Biochemist: Which surface of the target does the binder cover?

Structural biologist: The target is an acylphosphatase from an unclassified Candidatus Omnitrophota, and the nanobody lies across a helix, a neighbouring strand and the loop between them. All structures and binding changes here are computed, reflecting how a model rates each interface, and none is measured.

Biochemist: The target sequence is: MRCLHIYFSGRVQGVGFRYTSRYLASKYNLSGWVKNLPDGRVELLIQGEEKVIEDFLRDLNEEFKGYIMDTQIENVSIDKSLNGFYIKF

The starting nanobody, numbered sequentially rather than by an antibody scheme, is: QVQLVESGGGLVQAGGSLRLSCAASGRTSELRYTAWFRQAPGKEREFVAAVSSDGSTYYADSVKGRFTISRDNAKNTVFLQMNSLKPEDTAVYYCAAKKLILRSTTPENYQYWGQGTQVTVSS

Here is the predicted structure of the unmutated complex.
Amino acid sequence: MRCLHIYFSGRVQGVGFRYTSRYLASKYNLSGWVKNLPDGRVELLIQGEEKVIEDFLRDLNEEFKGYIMDTQIENVSIDKSLNGFYIKF
Amino acid sequence: QVQLVESGGGLVQAGGSLRLSCAASGRTSELRYTAWFRQAPGKEREFVAAVSSDGSTYYADSVKGRFTISRDNAKNTVFLQMNSLKPEDTAVYYCAAKKLILRSTTPENYQYWGQGTQVTVSS
């Protein structure tokens, strides 16, 4: 069980990134949220088993290959209050 | 688990070329990106170039058109061909590798590092 806090840079807003993240996270039964930032980045919190998170990230990266220019990734503490995955405004 | 060893650094005159090698050993099948970073005295490590396990490449703007990153999967080796070298390319060059497939130019996102090889470009 891990929790990753990720910032995506590039052409990541207005391209369906948040909705695809929710779809994939639901498919893999992962918890967390995704949010557009005012600076044009997308912020993602994703929690679950490490292998499952890797599968989620693989699919997300493939869907937006060429759009994601850079990522910043941080391991953070598990948040047991997270339930499901949602788009955060 | 993964060890990275750089080689090929040295002294070269401006306009010259060098080829750096990064040999990986250990559990290399899980690596998704291998990158070169460089660090000049008194400066932070800066991204130079990266190659993914699928062969996709990415370059810092300052080296595009002059540097080429490539990999030889049979030898678990990544190369950096540096052409048209400038004095500002003088730095210690580090090979780094990571398991996550997401592209990153941030040193903190790389788990494995070599010891570095000095490149000095004289004017």
């Amino acid at each position: 069980m891990r929790c990753l806090h990720i910032y995506f840079s590039g052409r990541v807003q207005g391209v369906g990134f948040r909705y695809t993240s929710r779809y994939l996270a639901s498919k893999y039964n992962l918890s967390g949220w995704v949010k557009n930032l005012p600076d044009g980045r997308v912020e993602l919190l994703i929690q679950g088993e490490e292998k499952v998170i890797e599968d989620f990230l693989r699919d997300l990266n493939e869907e937006f290959k060429g759009y994601i220019m850079d990522t910043q990734i941080e391991n953070v503490s598990i948040d047991k209050s997270l339930n499901g995955f949602y788009i955060k405004f | 688990q993964v060890q990275l060893v750089e080689s090929g650094g040295g002294l070269v005159q401006a306009g010259g070329s060098l080829r750096l090698s990064c040999a990986a050993s250990g559990r290399t099948s899980e690596l998704r990106y291998t990158a070169w970073f460089r660090q000049a005295p008194g400066k932070e490590r800066e991204f130079v170039a990266a190659v993914s396990s699928d062969g996709s490449t990415y370059y810092a703007d300052s080296v595009k058109g002059r540097f080429t990153i490539s990999r030889d999967n049979a030898k678990n080796t990544v190369f950096l061909q540096m052409n048209s070298l400038k004095p500002e390319d003088t730095a210690v060059y580090y090979c780094a590798a990571k398991k996550l497939i997401l592209r990153s130019t941030t040193p903190e996102n790389y788990q494995y590092w070599g010891q570095g090889t000095q490149v000095t470009v004289s004017s």

Where do they meet?

Structural biologist: Mostly at the binder's CDR3, which runs from the target's helix, around L57 to N61, to its strand, M69 to I73. In CDR2, binder D54 forms a salt bridge with target K65 in the loop. Each mutant is compared with the best design so far, the parent sequence.

Biochemist: True or false: L102V in CDR3 would cost the binder some predicted binding.

Structural biologist: True, predicted binding falls. L102 nestles among target F8, L57, N61, T71 and I73, between helix and sheet. With valine, the model cannot place the binder reliably. The shorter side chain probably fails to fill this largely hydrophobic pocket.

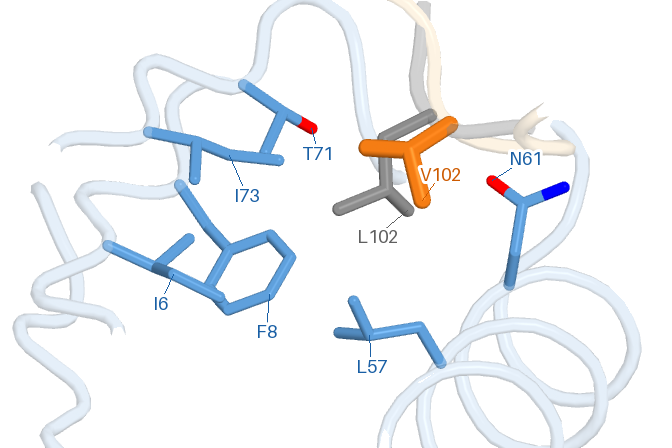
L102V beside target I6, F8, L57, N61, T71 and I73, with the old side chain gray, the new one orange and target residues blue. Throughout, dashed lines are the polar contacts of just the one model drawn; a bond that most other predictions lack is treated as absent in the text.

Biochemist: Is S104R, also in CDR3, a predicted improvement over the parent sequence?

Structural biologist: No, it's a step backward. The serine hydrogen-bonds to the backbone of target T71, whereas the mutant's placement is uncertain. Arginine may be too long to make that close-range bond.

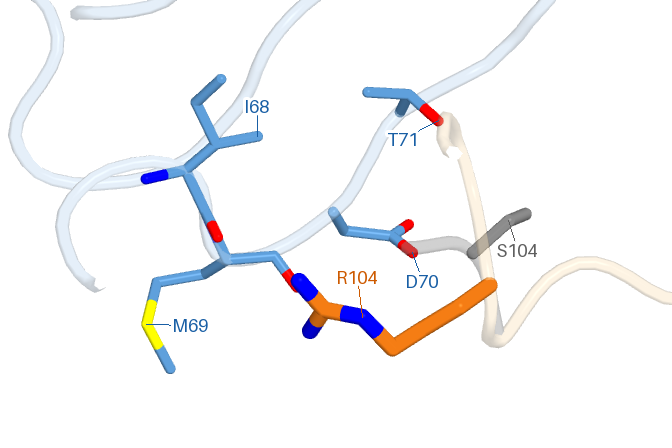
S104R laid onto the earlier design's pose, near target I68, M69, D70 and T71.

Biochemist: Is the neighbouring R103T a predicted upgrade?

Structural biologist: No, more of a sidegrade. Arginine rests against target M69, and threonine touches both I68 and M69. Both keep the main-chain hydrogen bonds to T71, so arginine's charge seems dispensable.

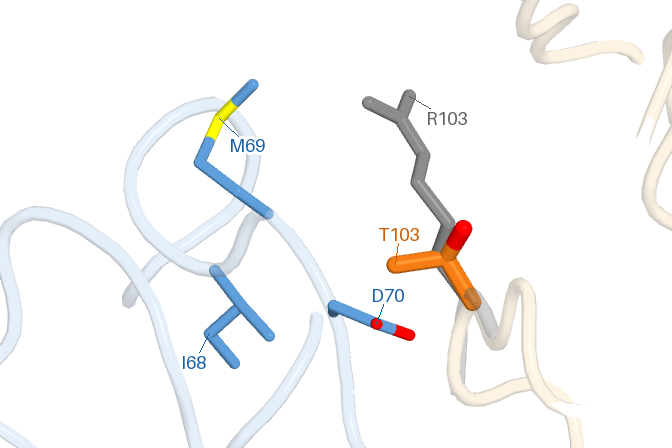
R103T with target I68, M69 and D70.

Biochemist: True or false: I101Q in CDR3 would weaken modelled binding.

Structural biologist: True, the model has it losing ground. I101 lies against R58 and N61 on the target's helix, and with glutamine no dependable arrangement emerges. Those polar residues have hydrocarbon stems, which may suit a nonpolar partner better.

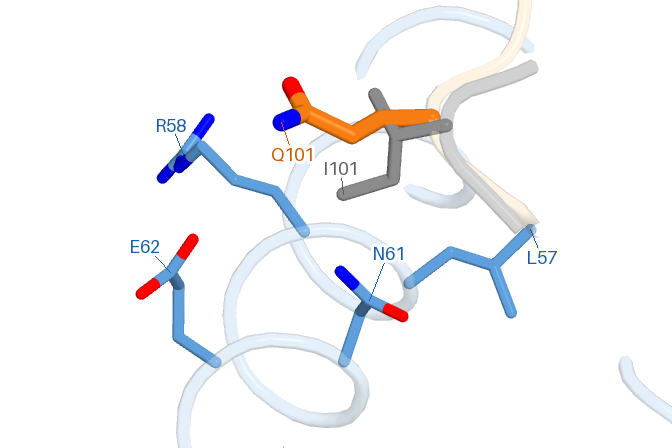
I101Q superimposed on the earlier design's pose, beside target L57, R58, N61 and E62.

Biochemist: Does R103I improve on the parent sequence in the predictions?

Structural biologist: Yes, by a large margin, and it becomes the parent sequence. Isoleucine keeps the backbone bonds to target T71 and the M69 contact, and adds I68. Threonine reaches the same residues without a gain, so I infer that isoleucine's larger, wholly nonpolar side chain covers this greasy patch better.

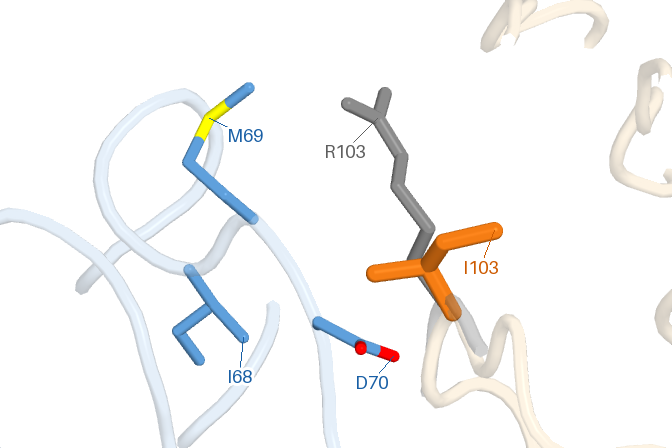
R103I with target I68, M69 and D70.

Biochemist: Is Y58Q, in the binder's CDR2, an expected upgrade?

Structural biologist: No, a downgrade. The tyrosine grazes target I68 and M69, while glutamine brushes only M69. Binder I101 also loses its contact with target R58, so the ring may help steady the binder's overall position.

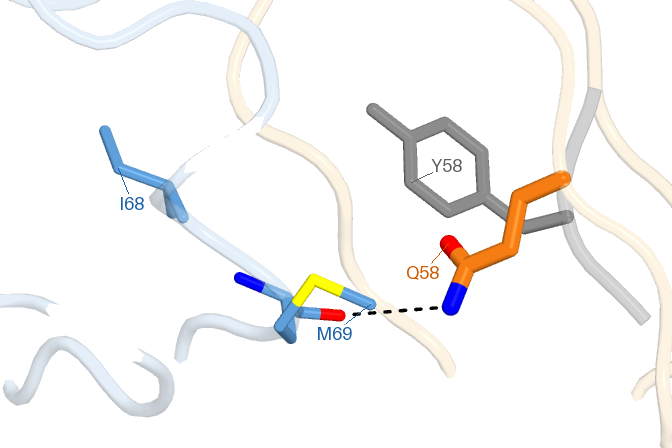
Y58Q near target I68 and M69.

Biochemist: True or false: I101K would give up some computed binding.

Structural biologist: True, computed binding drops. Lysine forms a salt bridge with target E62, but forfeits isoleucine's packing against R58 and N61 and the backbone hydrogen bond to N61 seen in this parent sequence. As with glutamine, a polar side chain seems a poor trade for snug nonpolar contact.

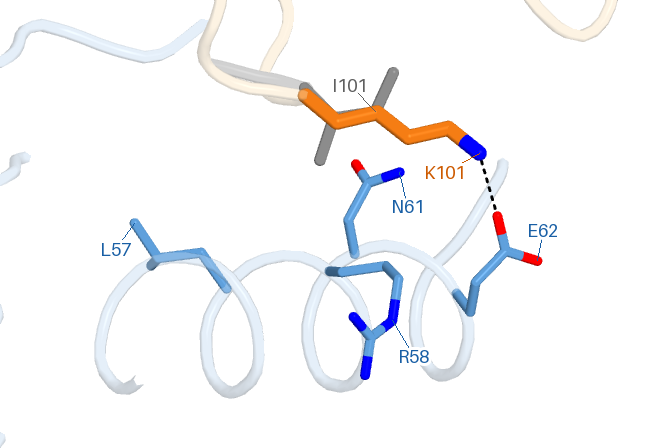
I101K with target L57, R58, N61 and E62.

Biochemist: Is I103M an improvement, according to the model?

Structural biologist: No, it's a long step backward. The backbone bonds to target T71 survive, but the packing against I68 and M69 disappears. Hydrophobicity alone appears insufficient: isoleucine's compact, branched shape probably fits where flexible methionine does not.

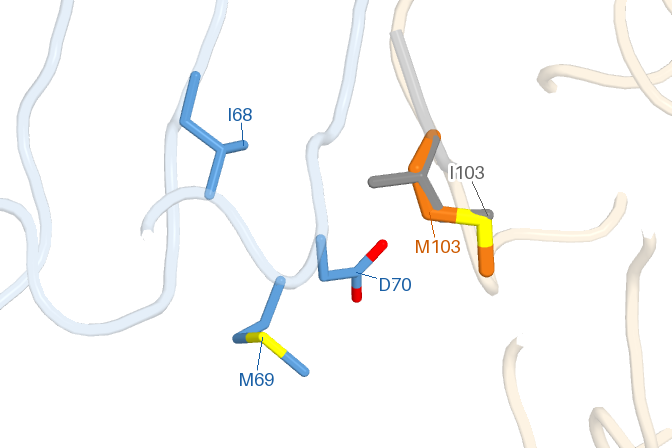
I103M with target I68, M69 and D70.

Biochemist: Is S104A a predicted upgrade?

Structural biologist: No, a downgrade. Removing the hydroxyl removes the hydrogen bond to target T71's backbone, leaving alanine just skimming D70 and T71. Together with the arginine mutant, this suggests the position needs a small hydrogen-bonding group.

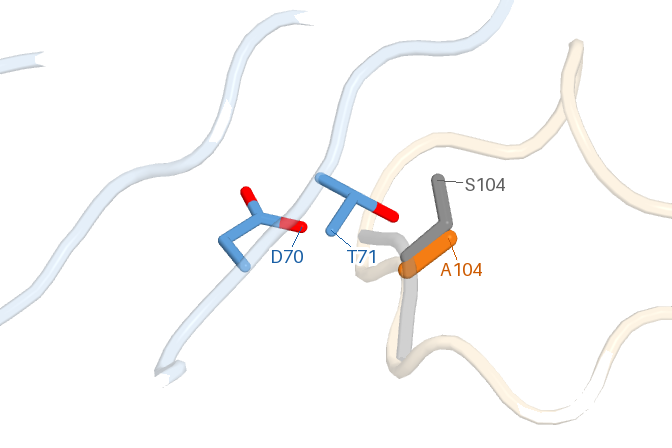
S104A beside target D70 and T71.

Biochemist: True or false: T105A in CDR3 would reduce predicted binding.

Structural biologist: True, and the predicted loss is large. Threonine leans on target D70 and hydrogen-bonds to it through both backbone and side chain. Alanine keeps only the backbone bond, and binder I101 loses contact with target R58 too. The hydroxyl's grip on the carboxylate may help anchor the whole loop.

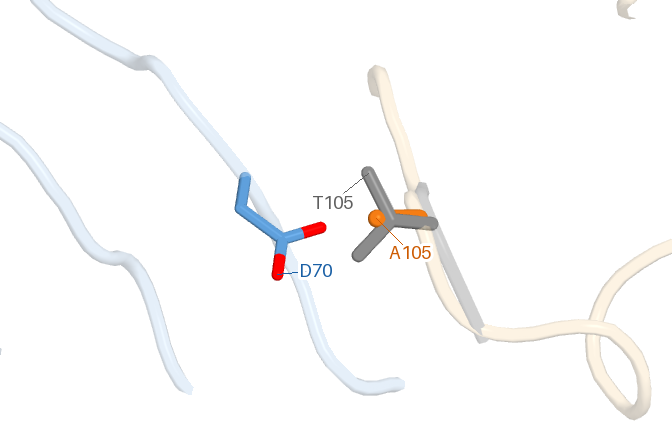
T105A with target D70.

Biochemist: Is S56Y in CDR2 a modelled improvement over the parent sequence?

Structural biologist: No, it's a setback. Serine is only just within reach of target K65, and tyrosine settles against it. That added contact doesn't explain the decline, but it shows that touching more of the target is no guarantee.

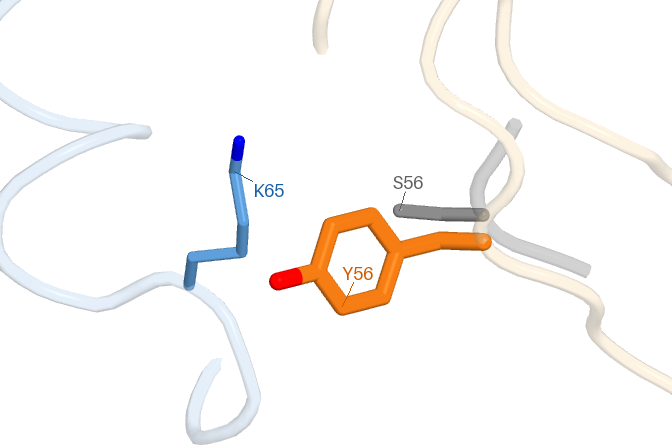
S56Y with target K65.

Biochemist: Is L102F an upgrade in the predictions?

Structural biologist: No, a severe downgrade. In this parent sequence, leucine contacts target I6 as well as F8, L57, N61, T71 and I73. With phenylalanine, the model finds no trustworthy fit. The rigid ring is probably too bulky for a pocket that valine seems to underfill.

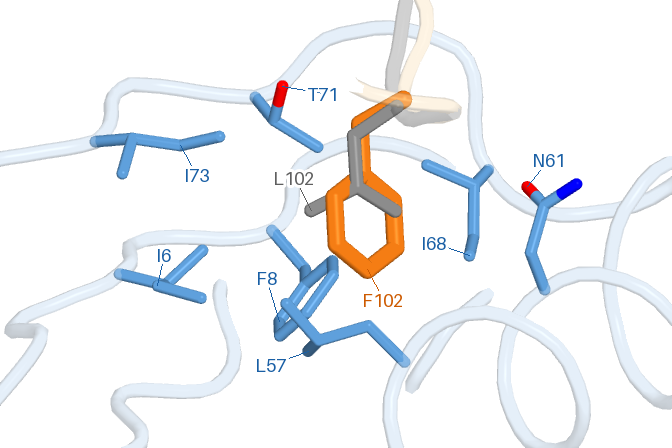
L102F among target I6, F8, L57, N61, I68, T71 and I73.

Biochemist: True or false: T105S would cost some expected binding.

Structural biologist: False; predicted binding is about the same, and the parent sequence keeps threonine. Serine loses the packing against target D70 but preserves the backbone and side-chain hydrogen bonds. Set beside alanine, that points to the hydroxyl mattering far more than the methyl group.

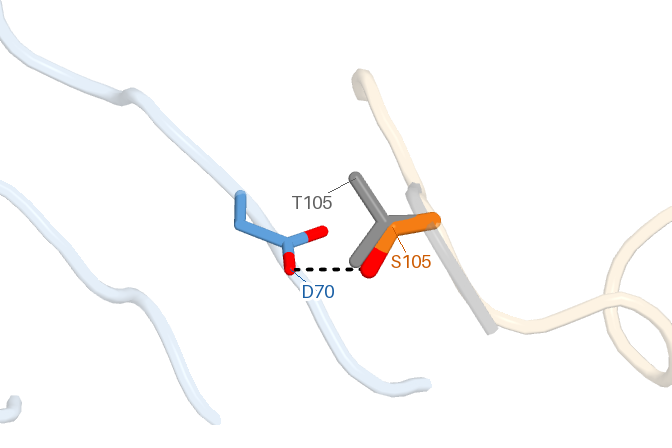
T105S with target D70.

Biochemist: Does the model see L102Y as an improvement?

Structural biologist: No, it's far worse. Leucine's seat between the target's helix and sheet gives way to an unresolved binding mode. Tyrosine presumably shares phenylalanine's size problem, and brings a hydroxyl to mostly nonpolar surroundings.

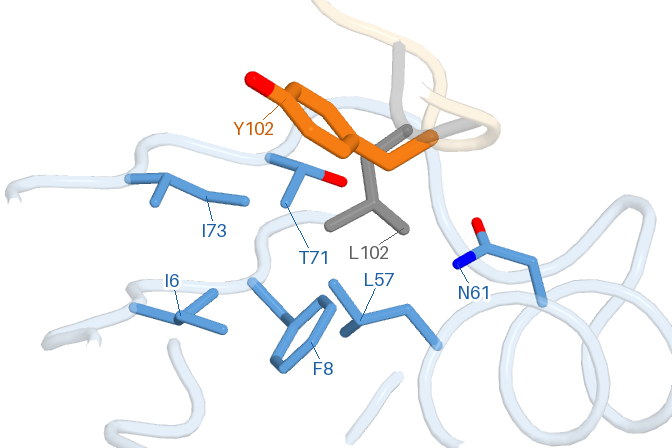
L102Y among target I6, F8, L57, N61, T71 and I73.

Biochemist: Is S56D a predicted upgrade?

Structural biologist: Yes, an upgrade, and it joins R103I in the parent sequence. Where serine hardly meets target K65, aspartate lies against it and forms a salt bridge. Tyrosine also contacts that lysine yet fares worse, so the complementary charge is the likely benefit.

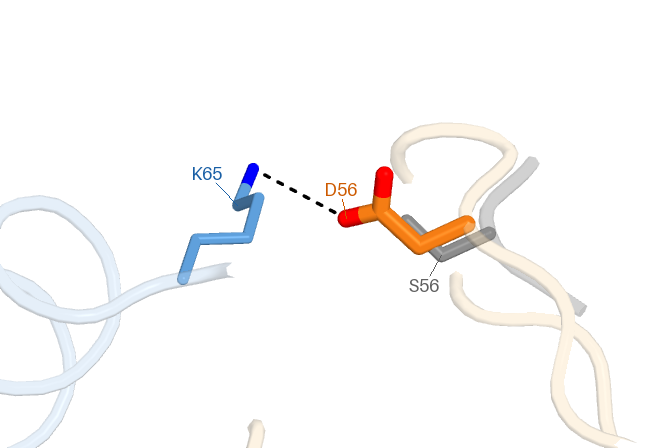
S56D with target K65.

Biochemist: True or false: T105H would lower computed binding.

Structural biologist: True, the computed loss is steep. Threonine's hydrogen bonds and packing with target D70 have no clear counterpart, because the mutant cannot be positioned with confidence. Histidine can donate a hydrogen bond, but its ring probably cannot mimic a small hydroxyl here.

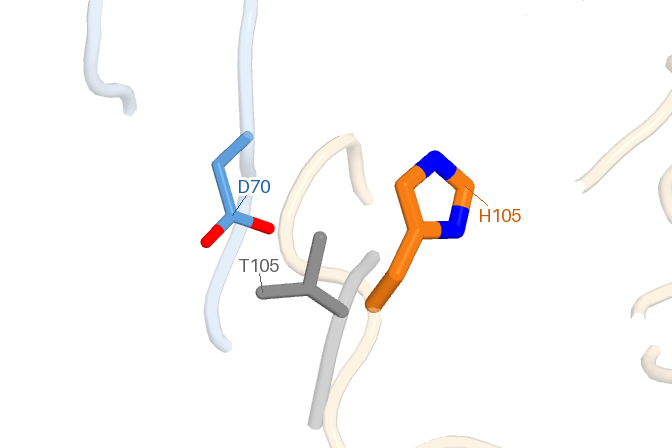
T105H overlaid on the earlier design's pose, next to target D70.

Biochemist: Is K98F in CDR3 a predicted improvement?

Structural biologist: No, it's a step backward. Lysine and phenylalanine both make only glancing contact with target I73, so the ring gains no real packing. The contacts leave the decline unexplained.

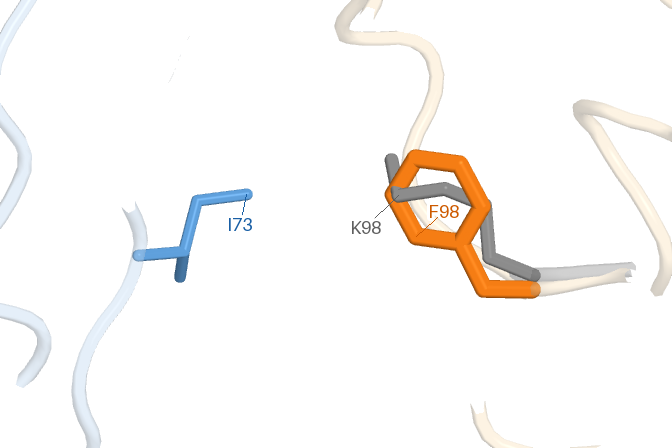
K98F near target I73.

Biochemist: With S56D now in the parent sequence, is L102F an expected upgrade?

Structural biologist: No, again a large downgrade. Leucine's contacts in the target's pocket are once more replaced by an uncertain placement. The salt bridge from CDR2 apparently cannot make up for a poor fit here.

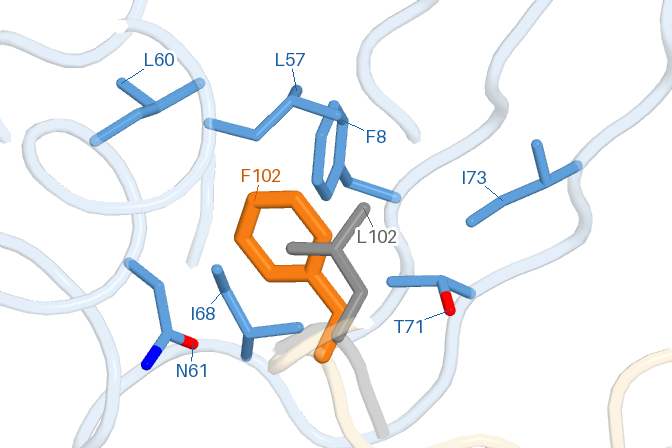
L102F among target F8, L57, L60, N61, I68, T71 and I73.

Biochemist: True or false: T106F in CDR3 would sacrifice some predicted binding.

Structural biologist: False; it gains predicted binding and is carried forward. Threonine scarcely reaches target T71, whereas phenylalanine spreads over D70, T71 and Q72. These residues are polar, but a flat ring can cover their backbone and side-chain carbons, probably with more room than in the pocket.

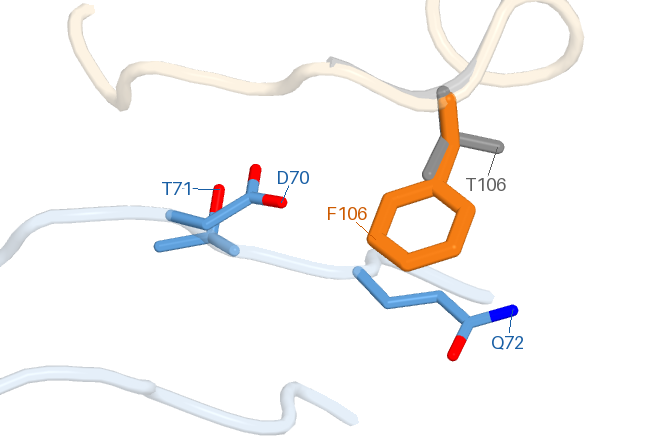
T106F with target D70, T71 and Q72.

Biochemist: Which design is best overall?

Structural biologist: The one combining S56D, R103I and T106F, which has a confidently modelled interface and far better predicted binding than the start: QVQLVESGGGLVQAGGSLRLSCAASGRTSELRYTAWFRQAPGKEREFVAAVSSDGDTYYADSVKGRFTISRDNAKNTVFLQMNSLKPEDTAVYYCAAKKLILISTFPENYQYWGQGTQVTVSS

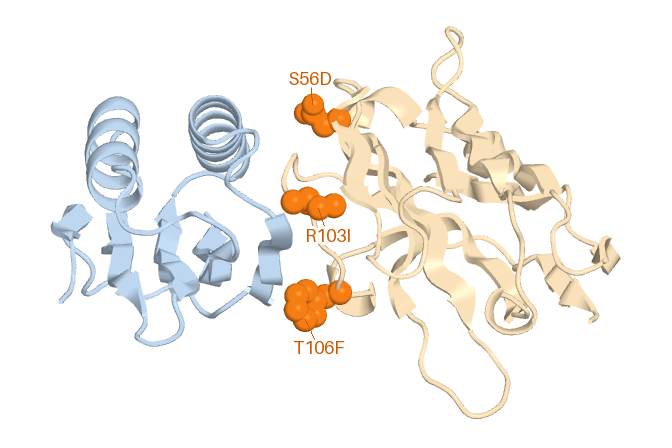
The whole final complex, with the target pale blue, the binder pale orange and side chains that differ from the start as orange spheres.

Biochemist: So what does this target want from a binder?

Structural biologist: The predictions favor a CDR3 that fills the pocket between helix and sheet while hydrogen-bonding along the strand. At binder position 102, that means leucine, with valine seemingly too small and aromatic rings too large. They favor isoleucine on either side: at 101 against target R58 and N61, and at 103 against I68 and M69, with its backbone paired to T71.

Along the strand, they favor small hydroxyl groups, serine at 104 for target T71's backbone and threonine or serine at 105 for D70, followed by phenylalanine at 106. In CDR2, they favor aspartate at 56, facing target K65, and keeping tyrosine at 58. Binder L100, E108 and N109 also contribute contacts, though no mutant tests them. Also untested is whether it helps to relieve the like charges that put binder R32 near target R58 and binder D54 near target E62.

The changes to avoid, by these predictions, are glutamine or lysine at 101, methionine at 103, aromatic rings at 56 or 98, and anything at 104 or 105 that removes the hydroxyl. An added contact or salt bridge is unlikely to pay if it costs the close fit of CDR3.